# Tuning a minibinder against a PilZ domain

The surface this binder covers is a set of strands edged by loops, with exposed hydrophobic side chains among charged and polar ones. It belongs to a PilZ domain-containing protein from a Planctomycetota bacterium.

Target: MPRNNPETGEPQMAQNQERRRHPRTSIQDLPITLDGDTPLRVRDLSQSGACFFSETPLRMMTHVRFSFDFPLPDGSNAHAEGEGVVVRCERISPALGHYEVALFFQDLYPGSDRAIRDYLEAVA

Starting 68-residue minibinder: PSEEERRRAVRRRFDEFRRLLLEHFGIEVRPEALDEAFEEPIFRSLDDAERFFDDVFRRLDRRIAALQ

Co-folded model of the target and the binder:
């Protein structure tokens, strides 16, 4: 029972292993830009991928260029840029943006790993 | 290699891609995604699929090595 822990019944070790590998952070007010187009609203972010909302479907098993401008606590921005692969695209309610898309960050510009890490640490 | 052999090889590369993303990055790719890519189509031919996985694995190897 993978998430049978309504009150605390599941072993802590399994949950810790999953979180330590690639924890996902729910994000508010972060845009992701794809191929230079209008920014899209991120749902969650990890070091290796993002889930975001789109009004139009993205095609599974395709590459897209992505970028972020991360606001940091000191008022500066950190930039991340790379190429990802679309690994999930599912239709959802039109009120939420019609589609939910998952992107794997396959190739990152230098410094982008650090920018993502710094942002995730700042919002945790 | 025959067309059948090429199809099997593409399936094996897709399965390995799924395994590596789950194991190294915690990202789940649905097993149906390859068939769906041929049906829409995203992959209009075996050549398209082979080019996609050649590029993906070349870059994935670098990203996994960078984790070391």
């Amino acid at each position: 029972m993978p998430r049978n822990n309504p009150e605390t019944g599941e072993p802590q070790m399994a949950q810790n292993q999953e979180r330590r590998r690639h924890p996902r952070t729910s994000i508010q007010d972060l845009p992701i830009t794809l191929d230079g187009d209008t920014p899209l609203r991120v749902r969650d972010l990890s070091q290796s991928g993002a889930c975001f909302f789109s009004e139009t479907p993205l095609r599974m098993m395709t590459h897209v260029r992505f970028s972020f401008d991360f606001p940091l606590p000191d008022g500066s921005n950190a930039h991340a840029e790379g190429e990802g692969v679309v690994v999930r695209c599912e239709r959802i309610s039109p009120a939420l943006g019609h589609y939910e898309v998952a992107l794997f960050f396959q190739d990152l510009y230098p410094g982008s790993d650090r920018a993502i890490r710094d942002y995730l640490e700042a919002v945790a | 290699p025959s067309e059948e052999e090429r199809r099997r090889a593409v399936r094996r590369r897709f399965d390995e891609f799924r395994r590596l993303l789950l194991e190294h990055f915690g990202i789940e790719v649905r097993p149906e995604a390859l068939d769906e890519a041929f049906e829409e189509p995203i992959f209009r031919s075996l050549d398209d699929a082979e080019r996609f996985f050649d590029d993906v694995f070349r870059r994935l190897d670098r990203r996994i090595a960078a984790l070391q």

Every structure and outcome here comes from computational prediction rather than from an assay. Each step mutates the current lead, initially the starting design, and is judged against it.

## 1. Positions 21 and 23

In the binder's first helix, L21 rests on target F104 and E23 grazes target R21. Here L to F at position 21 is examined with E to K at position 23. Predicted binding is diminished.

F21 reaches target V87 as well as F104, and K23 finds no lasting partner. Binder H24 and F25 lose their backbone hydrogen bonds to target H22, perhaps because the larger ring nudges the helix.

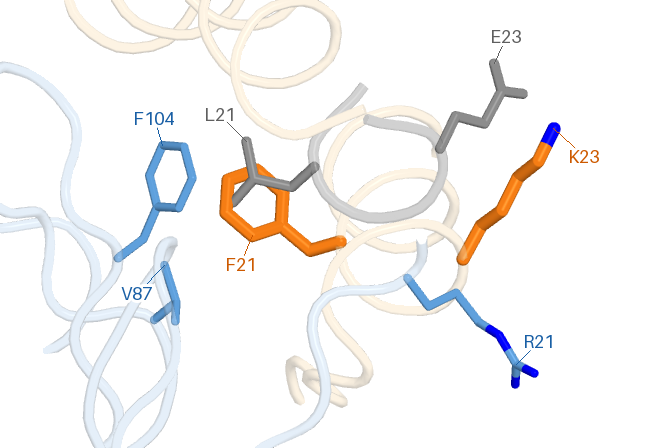
L21F and E23K near target R21, V87 and F104, with old side chains gray, new ones orange and target residues blue. Throughout, dashed lines are the polar contacts of just the one model drawn; the text follows the consensus of the predictions, so the two can differ.

## 2. Positions 24 and 41

Binder H24 makes a backbone hydrogen bond to target H22, and P41, in a loop, makes one to target R59. As a result of H to F at position 24 and P to G at position 41, affinity is gained in the model.

F24 only brushes target R21, G41 only brushes target R59, and both hydrogen bonds disappear. The contacts do not explain the gain. Both mutations enter the lead.

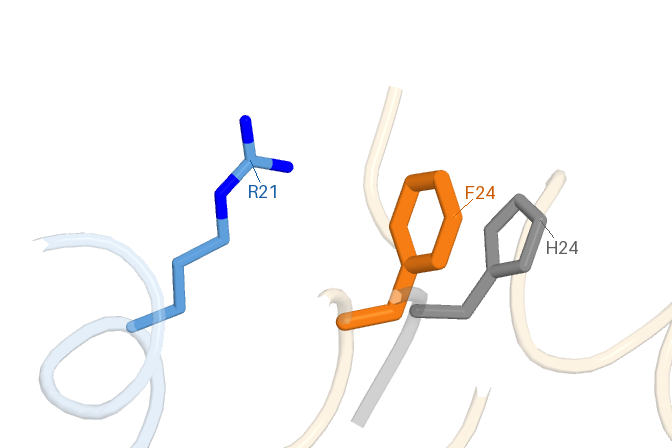
H24F beside target R21.

## 3. Position 42

The mutation is I to V at position 42, a loop residue lying against target R59 and T62. Compared with the current lead, this binder shows a predicted gain in affinity.

V42 keeps target R59 but releases T62, and binder E40 now leans on that same arginine. A smaller side chain probably lets the loop settle. V42 is kept.

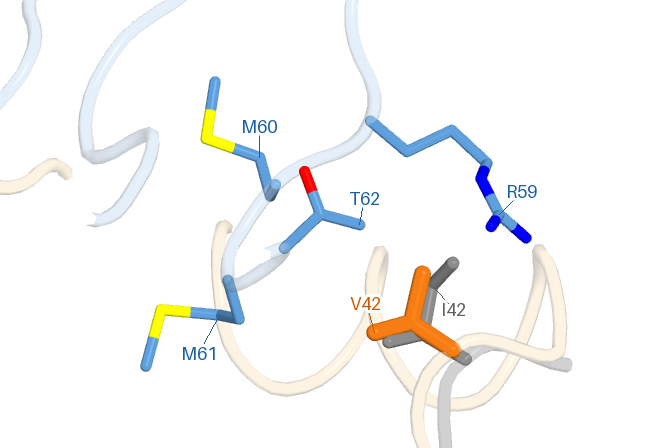
I42V with target R59, M60, M61 and T62.

## 4. Position 28

Binder E28, in the loop after helix 1, skims target V87 and R88. Think of E to Q at position 28 as neutral for predicted binding.

Q28 has no persistent contact, so the charge here seems to contribute little. The lead stands.

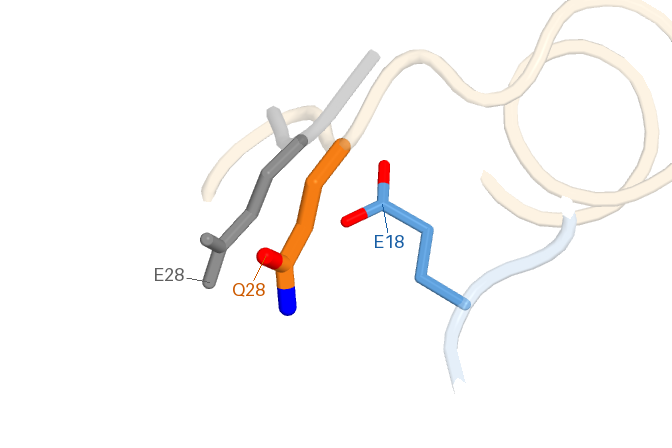
E28Q with target E18.

## 5. Positions 37 and 60

This step makes A to F at position 37, in helix 2 against target M61, and L to V at position 60, in helix 3 against target F104. The variant's computed affinity comes out behind the current lead's.

F37 spans target M60 and M61, and V60 still meets F104, but the binder shifts. Its F14 leaves target M61 and its I27 leaves F104. The ring may be too bulky, though the shortened side chain at 60 could contribute.

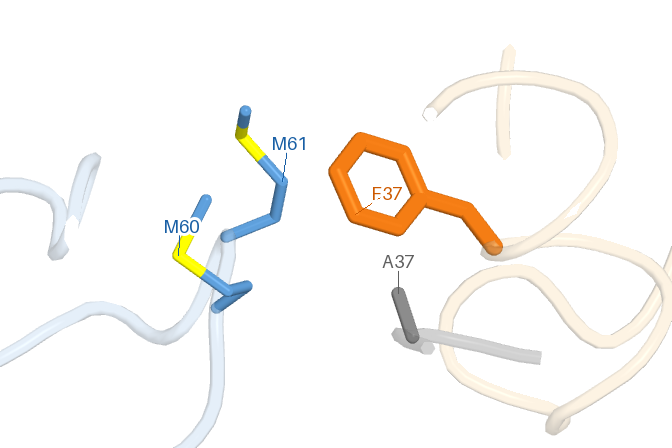
A37F against target M60 and M61.

## 6. Position 23

Here E to D at position 23 is examined, shortening a side chain that hardly reaches target R21. Modelled binding is unaffected.

D23 holds no steady contact, as suits a peripheral position. The lead keeps E23.

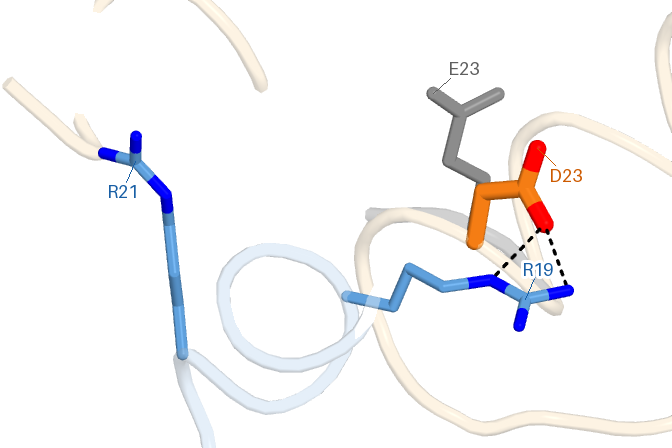
E23D near target R19 and R21.

## 7. Positions 17 and 55

Binder F17, in helix 1, bridges target M61 and V87, while D55, in helix 3, grazes target H63 and Q106. With F to T at position 17 and D to E at position 55, a great deal of predicted affinity is lost.

T17 no longer engages the target, E55 just skims target Q106, and helix 2 loses its packing on target R59 and M60. The likelier cause is the missing ring, since threonine cannot cover the same hydrophobic surface.

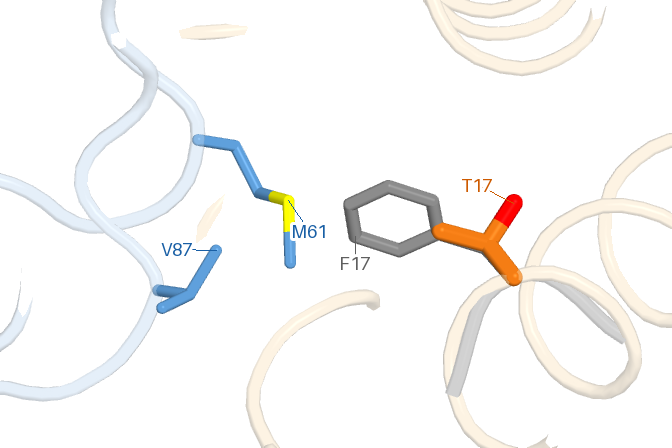
F17T with target M61 and V87.

## 8. Positions 37 and 40

The mutations, both in helix 2, are A to I at position 37, against target M61, and E to W at position 40, which lies along target R59 and hydrogen-bonds to it through the backbone. Relative to the current lead, the model shows a large loss of affinity.

I37 reaches target M60 and M61, while W40 keeps only the hydrogen bond. Binder A33 and E36 come off target M60, and binder F43 off M61. Added bulk at either position may prop the helix away.

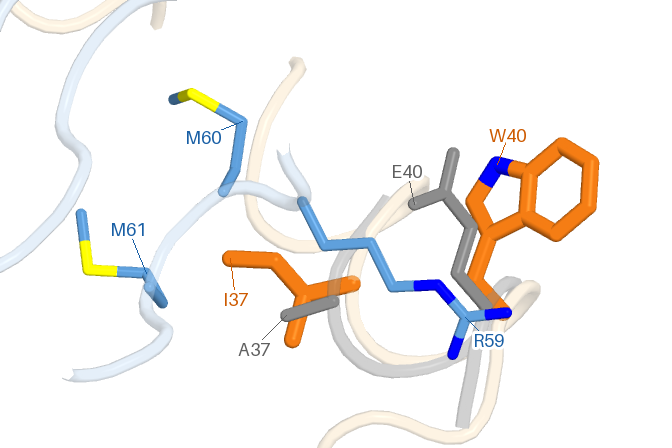
A37I and E40W facing target R59, M60 and M61.

## 9. Positions 53 and 62

In helix 3, F53 sits on target M61 and R62 brushes target D107. Think of F to Y at position 53 with R to W at position 62 as a downgrade to predicted binding.

Y53 scarcely reaches target M61, and W62 makes no stable contact. The hydroxyl may suit this nonpolar cluster poorly, or the lost positive charge may matter.

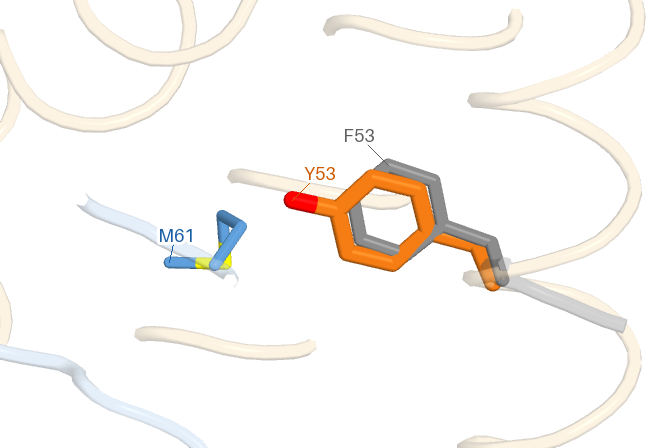
Binder F53Y beside target M61.

## 10. Positions 27 and 42

Two loop residues change: I to Y at position 27, which touches target F104, and V to D at position 42, which touches target R59. Set against the current lead, the variant's predicted affinity falls behind.

Y27 trades F104 for target R24, S48, G49 and V87, hydrogen-bonding to S46 and the G49 backbone. D42 forms a salt bridge with target R59, but binder E36 and E40 lose their packing. The new polar contacts may not repay the cost of shedding water and the lost packing.

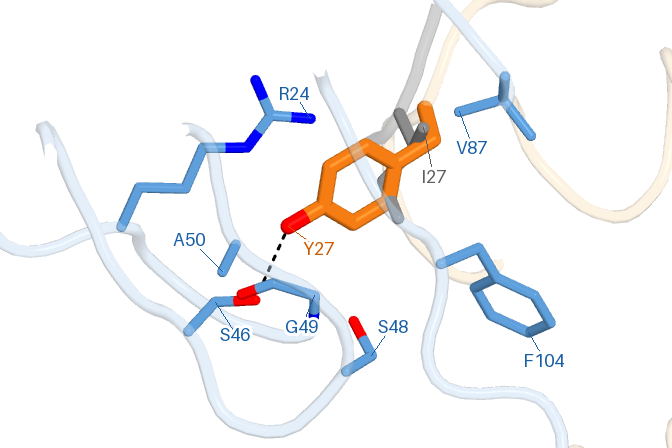
I27Y among target R24, S46, S48, G49, A50, V87 and F104.

## 11. Positions 23 and 67

Here E to K at position 23, barely in reach of target R21, is paired with L to F at position 67, which meets target H22 from the end of helix 3. Computed binding is essentially unaffected, and the lead stays.

F67 adds target R20, while K23 again lacks a partner. Its apparent harmlessness points toward F21 as the liability in step 1.

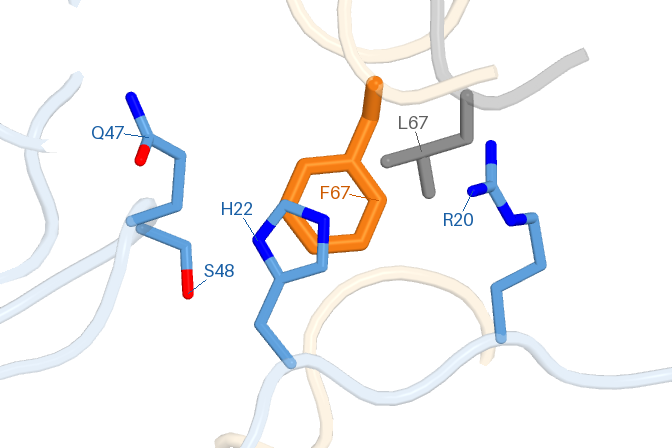
L67F with target R20, H22, Q47 and S48.

## 12. Position 29

Binder V29, in the loop after helix 1, lies on target V87. As a result of V to E at position 29, predicted affinity is lost.

E29 touches target M61 and V87, placing a carboxylate against nonpolar side chains, which is probably the cost. Binder F53 also loses target M61.

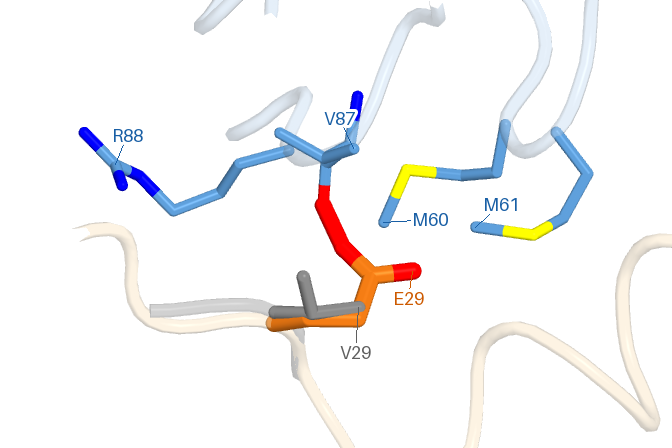
V29E with target M60, M61, V87 and R88.

## 13. Positions 40 and 42

The mutations are E to Q at position 40 and V to T at position 42. Both old residues rest on target R59, with E40 also making its backbone hydrogen bond. Against the current lead, this binder shows a gain in modelled affinity.

Q40 preserves those contacts, and both new residues hydrogen-bond to the backbone of target M60. T42 moves from target R59 onto M61 and T62. Neutral polar groups of nearly unchanged size seem to suit this exposed backbone, though their contributions cannot be separated. Both are carried forward.

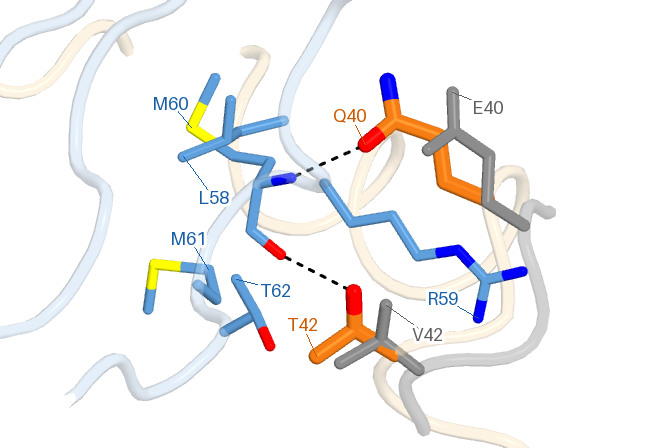
V42T and E40Q along target L58, R59, M60, M61 and T62.

## 14. Positions 14 and 40

Binder F14, in helix 1, presses on target M61, and Q40 engages target R59 and M60. Think of F to H at position 14 plus Q to R at position 40 as a predicted downgrade.

H14 hardly touches target M61, and R40 retains only the backbone hydrogen bond to target R59. Weaker hydrophobic cover and repulsion between the arginines are both plausible causes.

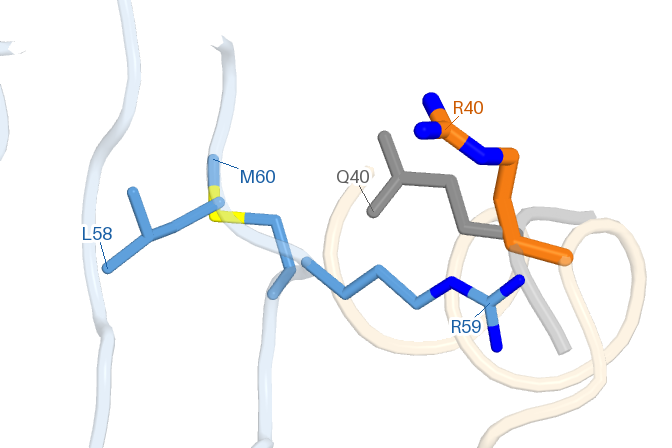
Q40R beside target L58, R59 and M60.

## 15. Positions 23 and 55

This step makes E to L at position 23, now grazing target R20, and D to Y at position 55, grazing target H63 and Q106. The variant's predicted affinity comes out even, leaving the lead in place.

L23 stays clear of the target. Y55 lies across target H63, E83 and Q106 and hydrogen-bonds to E83, but binder R59 loses its salt bridge to that glutamate. The exchange may simply cancel out.

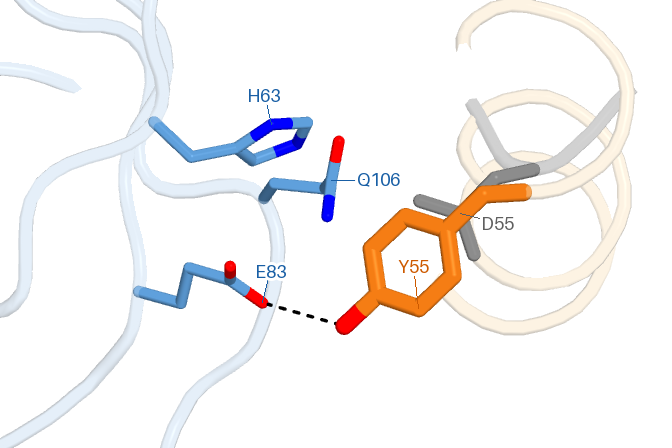
D55Y against target H63, E83 and Q106.

## 16. Position 60

Here L to I at position 60 is examined, where the leucine meets target F104. Predicted binding is unaffected, so L60 stays.

I60 also rests on target F104, suggesting that either isomer supplies enough hydrophobic surface.

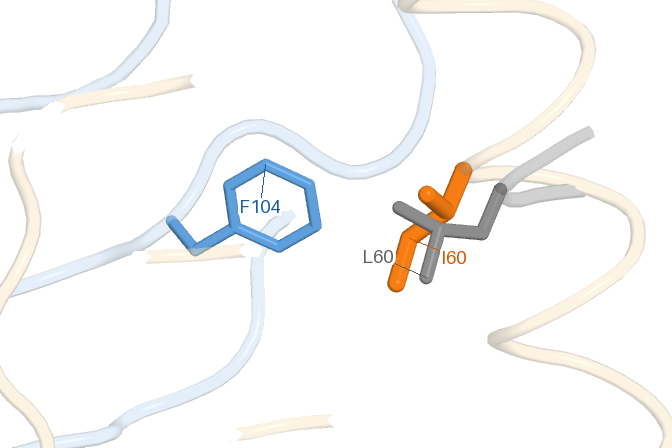
L60I against target F104.

## What this target wants

The best design is the lead from step 13, with F24, Q40, G41 and T42. It is predicted to bind far better than the start, with a confidently modelled interface.

Its sequence: PSEEERRRAVRRRFDEFRRLLLEFFGIEVRPEALDEAFEQGTFRSLDDAERFFDDVFRRLDRRIAALQ

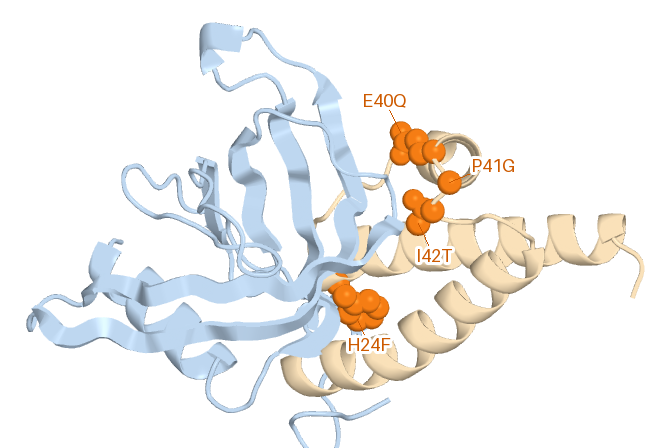
The final complex, with the target pale blue, the binder pale orange and side chains that differ from the start as orange spheres.

The predictions favor hydrophobic cover over target M61, V87 and F104. Binder F14, F17, F43, F52 and F53 surround M61, with a small A37 alongside. F17 and V29 cover V87, while L21, F25, I27 and leucine or isoleucine at 60 cover F104.

Along the target's R59–T62 stretch, they favor neutral hydrogen-bonding residues, Q40 and T42. The binder's R59 pairs with target E83 and D107, and its R63 bonds to the target F105 backbone, although neither arginine is mutated here. Binder positions 23 and 28 appear tolerant.

The predictions disfavor charge at 29 and, on evidence from paired mutations, more polar residues at 14, 17 and 53 and extra bulk at 21, 27, 37 and 40. New contacts alone are no guarantee of better predicted binding, especially when they displace existing packing.